# Redesigning a minibinder against a Bet v I/Major latex protein domain

The target was a Bet v I/Major latex protein domain-containing protein from Myrtales.

Target sequence: MGLEGKLEFEVEIQSSADEFYNIWRNHMYHLPNASSDAVQSVQLHEGEWHSEDAVKLWTYTVEGKTLTVKERIEVDDANKVLIFNIIGGDLLEEFKTFKAIVKMIAKSDGRGSLAKWTLEYEKLHEGVADPTACKDLEIKLTKDTDAHIINNA

Starting binder: MYTVKRISLLVEASADGLILHVAVTVTGEDARGRTRSVEKRSSLPAPVSLRELDALIDRLKAEAERELQ

All structures and binding outcomes described here came from computation, and none was measured.

## Design 1: A13M and L50M

A13, on the binder's first strand, made no consistent contact. L50, on its helix, lay against target H30, H148 and N152, with a backbone hydrogen bond to N152. Following both changes, the target was predicted to be bound far better, and this became the working design.

M13 also lacked consistent contacts, while M50 kept leucine's neighbours without the hydrogen bond. Flexible methionine may have fitted between the histidines more comfortably, but neither change could be credited alone.

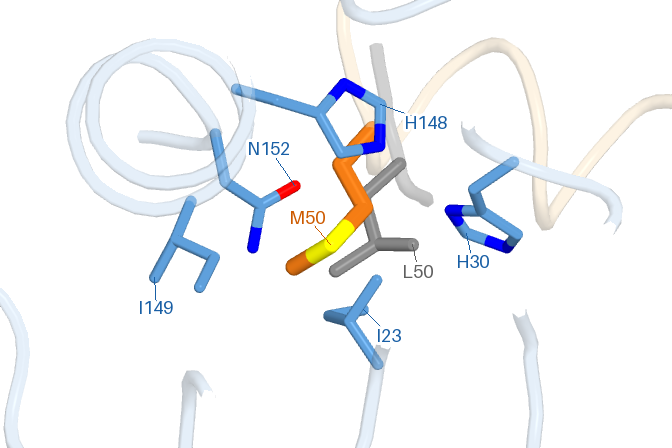
L50M beside target H30, H148 and N152, with the old side chain gray, the new one orange and target residues blue. Each close-up shows one of several predicted models, with close polar atoms joined by dashes; the description keeps to bonds found in a majority of the models.

## Design 2: L9E and L53R

Binder L9, on the first strand, rested on target Y29 and P32, and L53, on the helix, on H30 and N33. Once both were changed, the predicted interaction was severely undermined. No reliable pose emerged, plausibly because burying charges against these rings was costly.

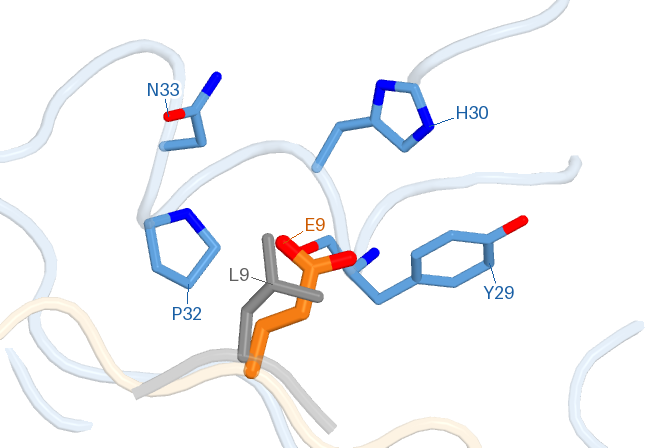
L9E laid onto the earlier pose, with target Y29, H30, P32 and N33.

## Design 3: L53V

Valine shortened the binder leucine that met target H30 and N33. With this change, we saw much looser predicted binding. The model could not place the binder confidently; perhaps this docking arrangement needed leucine's reach.

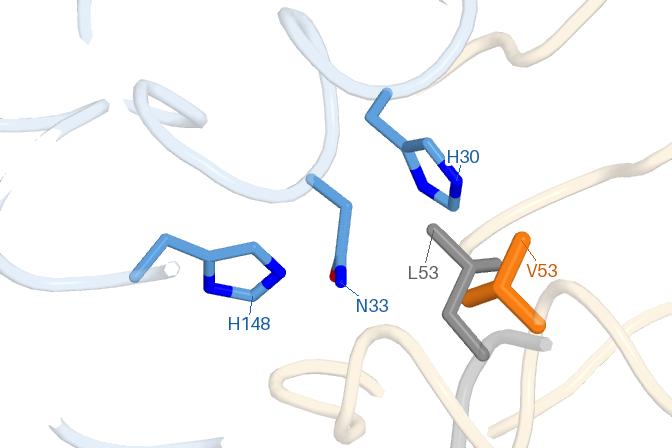
L53V with target H30, N33 and H148.

## Design 4: M50N

Binder M50 nestled against target H30, H148 and N152. Following M50N, the target was expected to be bound far worse than by the working design. The pose became uncertain, suggesting that a short, polar amide could not replace methionine's nonpolar surface.

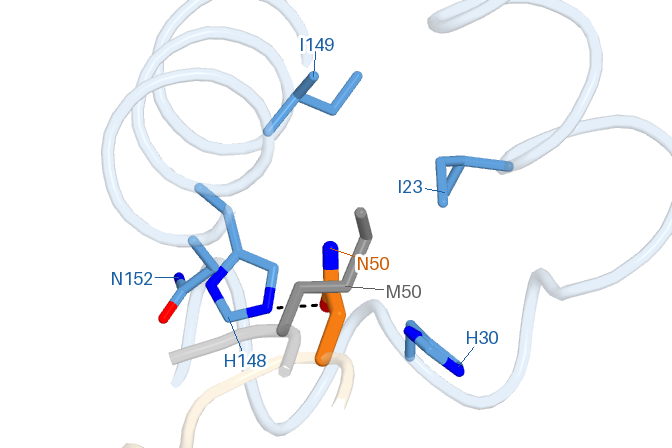
M50N among target I23, H30, H148, I149 and N152.

## Design 5: V48P

V48, in the loop before the binder's helix, hydrogen-bonded through its backbone to target N33. Once proline was in place, the modelled interaction was greatly weakened, with no dependable pose. Proline lacks an amide hydrogen and restricts the backbone, either of which could have disrupted that bond.

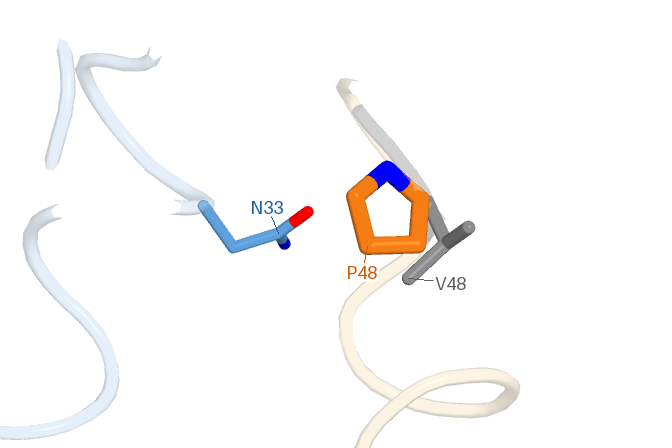
V48P laid onto the earlier pose, beside target N33.

## Design 6: P47F and M50L

Binder loop residue P47 touched target N33, and M50 met H30, H148 and N152. Introducing phenylalanine and restoring leucine gave much looser computed binding and no convincing placement. Lost loop rigidity, the bulky ring or the loss of methionine could each have been responsible.

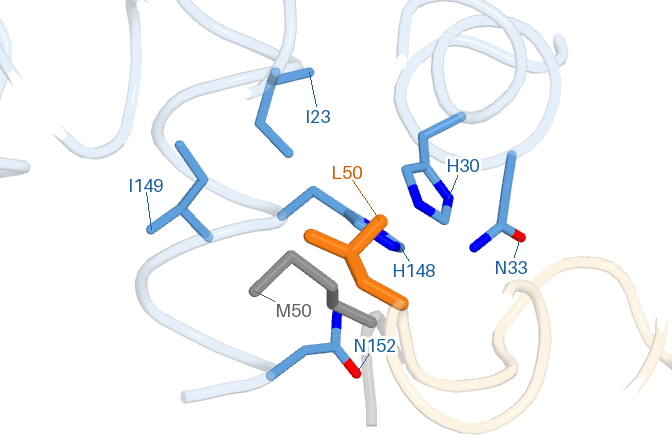
M50L with target H30, N33, H148 and N152.

## Design 7: L53Y

Tyrosine replaced the binder leucine lying on target H30 and N33. Following this change, predicted binding fell far below that of the working design. No trustworthy pose remained, possibly because the ring was too large for the space beside H30.

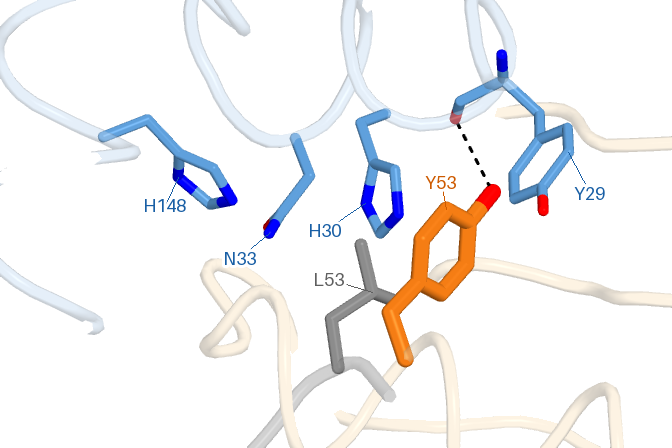
L53Y with target Y29, H30, N33 and H148.

## Design 8: L53A

Alanine cut the same leucine, against target H30 and N33, back to a methyl group. Once it was introduced, the predicted interaction was badly undermined.

A53 only grazed H30. Binder R6 gained a hydrogen bond to target Q43 and M50 reached I23, but L9 and V11 left P32, and V11 lost its backbone pairing with Q40. Removing bulk from the helix apparently unsettled the strand too.

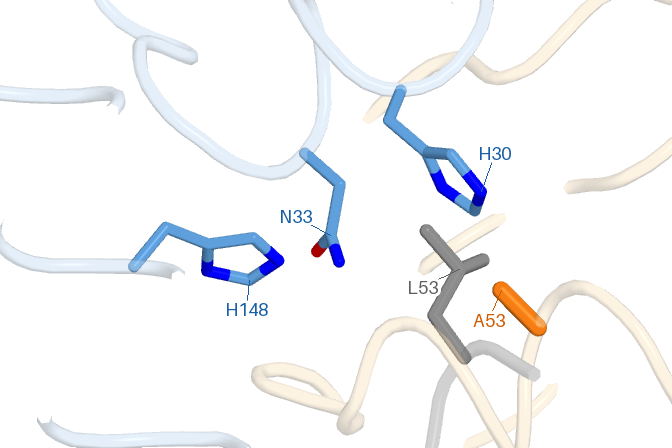
L53A with target H30, N33 and H148.

## Design 9: L53Q and D54H

Binder L53 covered target H30 and N33, while its helical neighbour D54 hydrogen-bonded to H30. With both replaced, we saw far looser modelled binding and no settled pose. The pair removed a nonpolar contact and a carboxylate suited to histidine, and either loss might have mattered.

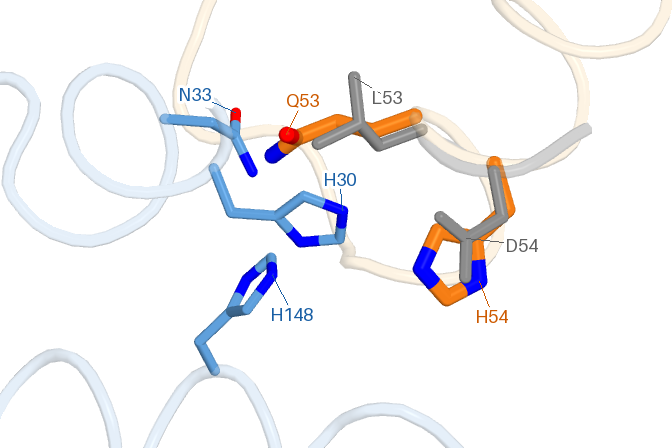
L53Q and D54H laid onto the earlier pose, with target H30, N33 and H148.

## Design 10: L20I

L20, on the binder's second strand, leaned on target N33. Following L20I, the target was predicted to be bound about as well as before, and the working design kept leucine.

I20 still touched N33, but the pose shifted. Binder L9 paired with the backbone of target L44 and met W49, and L10 reached Q43. Meanwhile, binder I7, L9 and V11 lost target Y29, P32 and S36, respectively. The gains and losses seemed to cancel.

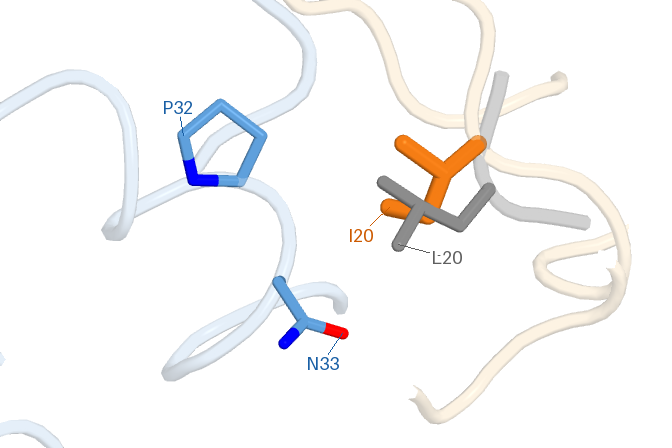
L20I beside target P32 and N33.

## Design 11: I7T

I7, on the binder's first strand, sat against target Y29. Once threonine replaced it, the predicted interaction was strengthened, and this became the working design.

T7 merely brushed target L44, G47 and E48, and the binder moved. V11 switched its backbone pairing from target Q40 to V42, L9 paired with L44, and L10 met Q43, while L9 left P32 and V11 left S36. The strand had slid by two residues. Threonine suits strands but is more polar than isoleucine, so it may have released Y29 and favored this new register.

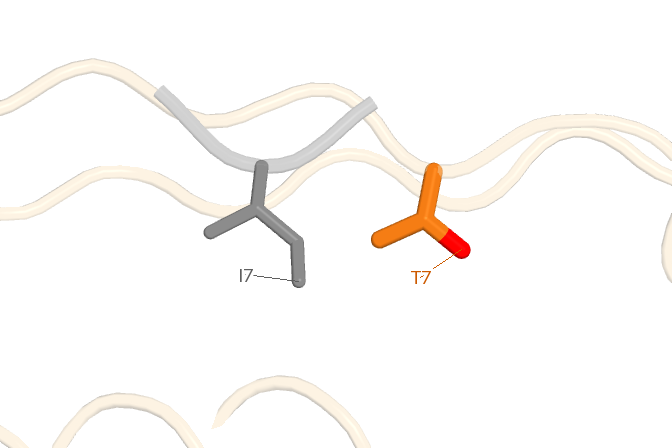
I7T, with the old binder laid onto the new pose and no target residue close enough to draw.

## Design 12: L9F and L53Y

Binder L9 now lay against target Y29 and W49 and paired with L44, while L53 touched Y29 and H30. Introducing both aromatics gave much looser predicted binding, without a reliable pose. Crowding was plausible, and tyrosine had already fared poorly at 53, but phenylalanine was never tested alone.

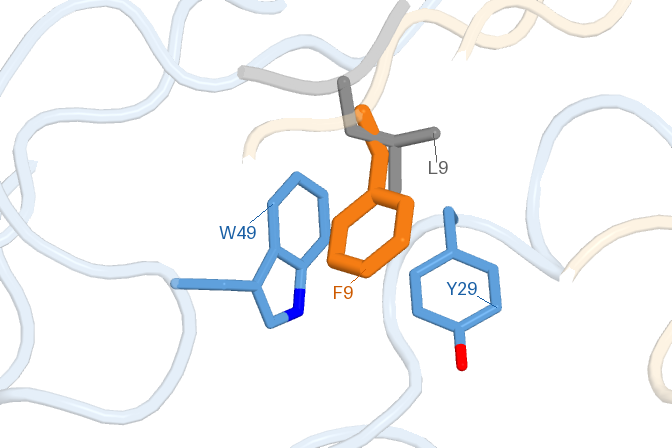
L9F with target Y29 and W49.

## Design 13: A55D

A55, on the binder's helix, had no persistent contact with the target. Following A55D, the target was predicted to be bound far worse.

D55 made none either, and binder M50 lost its contact with target A153. The contacts did little to explain so large an effect, although aspartate's low helix propensity may have contributed.

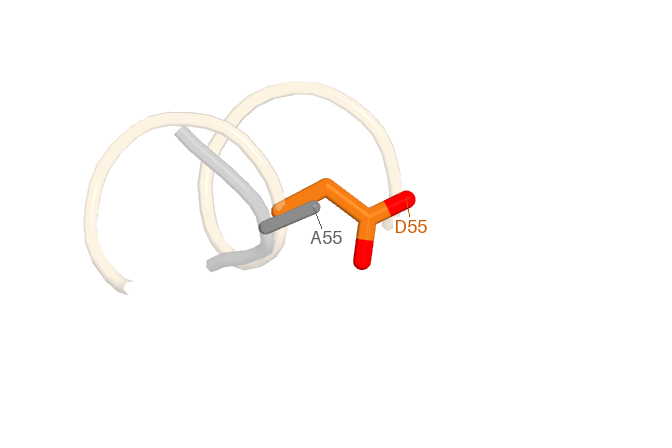
A55D, with no target residue close enough to draw.

## Design 14: L53V

This change returned with T7 present and binder L53 resting on target Y29 and H30. Once it was made, the computed interaction was strengthened, and valine joined the working design.

V53 touched only H30. Binder S8 gained a hydrogen bond to the backbone of target L44, while M50 lost A153. Only I7T distinguished this from design 3, so the shifted pose probably accommodated a shorter side chain that the earlier one could not.

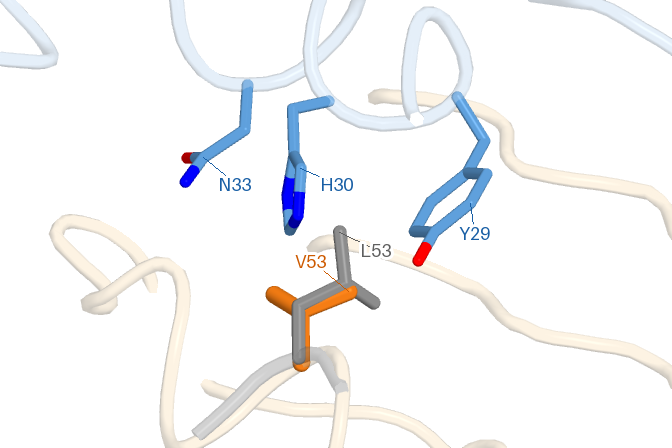
L53V with target Y29, H30 and N33.

## Design 15: L20H

Binder L20 now covered target P32 and N33. With histidine there, we saw much looser predicted binding and no credible pose. Since isoleucine had been tolerated earlier, the site seemed to prefer an aliphatic side chain to a polar ring.

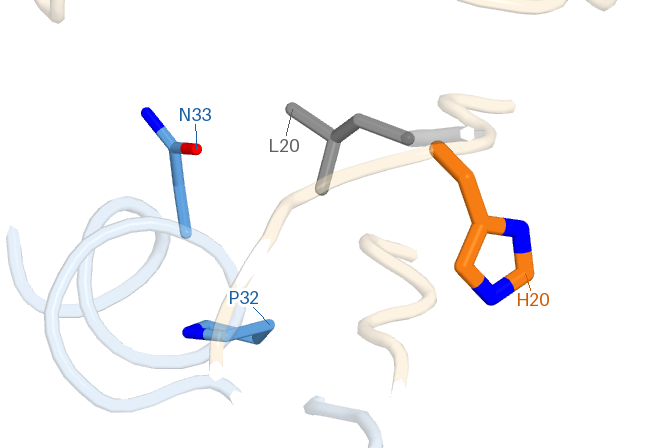
L20H laid onto the earlier pose, beside target P32 and N33.

## Design 16: M13E and M50H

Binder M13 by now lay against target P32, N33 and S36 and paired with the backbone of Q40, while M50 met H30, H148 and I149. Following both changes, modelled binding was far worse and the placement uncertain. Each put a polar group on a nonpolar contact, but their effects could not be separated.

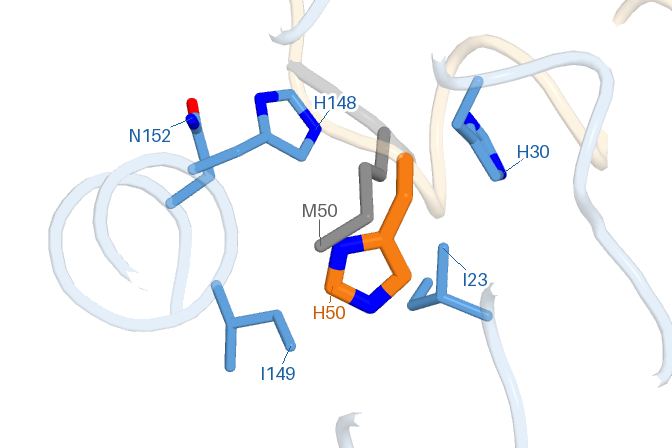
M50H among target I23, H30, H148, I149 and N152.

## Design 17: M13P

Binder M13 engaged target P32, N33 and S36 through its side chain and Q40 through its backbone. Once it became proline, the predicted interaction was severely undermined, leaving no well-defined pose. Proline probably broke the strand pairing as well as removing methionine's reach.

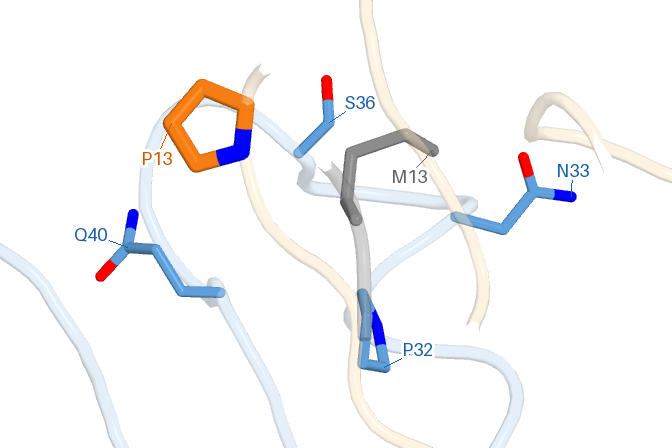
M13P laid onto the earlier pose, with target P32, N33, S36 and Q40.

## The final design

Design 14 was the best overall, carrying I7T, A13M, L50M and L53V. It had a confidently modelled interface and was predicted to bind far better than the starting binder.

Final sequence: MYTVKRTSLLVEMSADGLILHVAVTVTGEDARGRTRSVEKRSSLPAPVSMREVDALIDRLKAEAERELQ

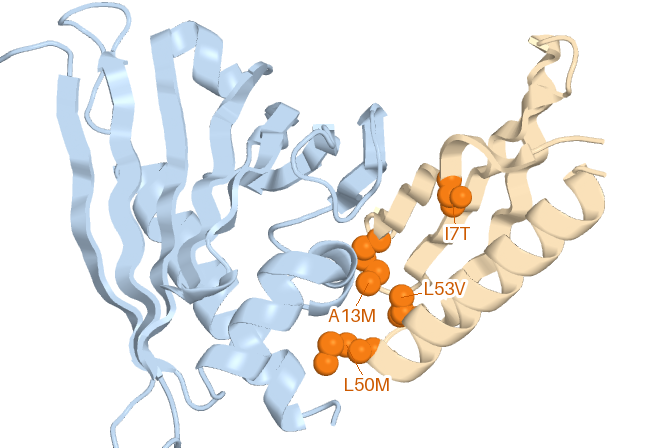
The final complex, with the target pale blue, the binder pale orange and the changed side chains as orange spheres.

## What this target wants

The predictions favored a binder strand running along the target's own, with the backbones of binder L9, V11 and M13 paired to target L44, V42 and Q40. Binder R6 and S8 added hydrogen bonds to the backbone of target H45 and L44, and threonine at 7 appeared to encourage this register.

Beside that strand, they favored aliphatic side chains: binder L9, V11 and I57 on target Y29, and V11, M13 and L20 on P32. On the binder's helix, methionine suited position 50, against target H30, H148 and I149. Position 53 preferred leucine in the original pose and valine in the shifted one. Binder D54 hydrogen-bonded to target Y29 and H30, and the backbone of V48 to N33.

The predictions argued against proline at binder 13 or 48, polar residues at 20 or 50, alanine or tyrosine at 53, and aspartate at 55. Charges at 9, 13 and 53 also fared badly, though only in paired changes. The size of side chain the target favored could depend on the pose, so a rejected change was worth revisiting once the binder had moved.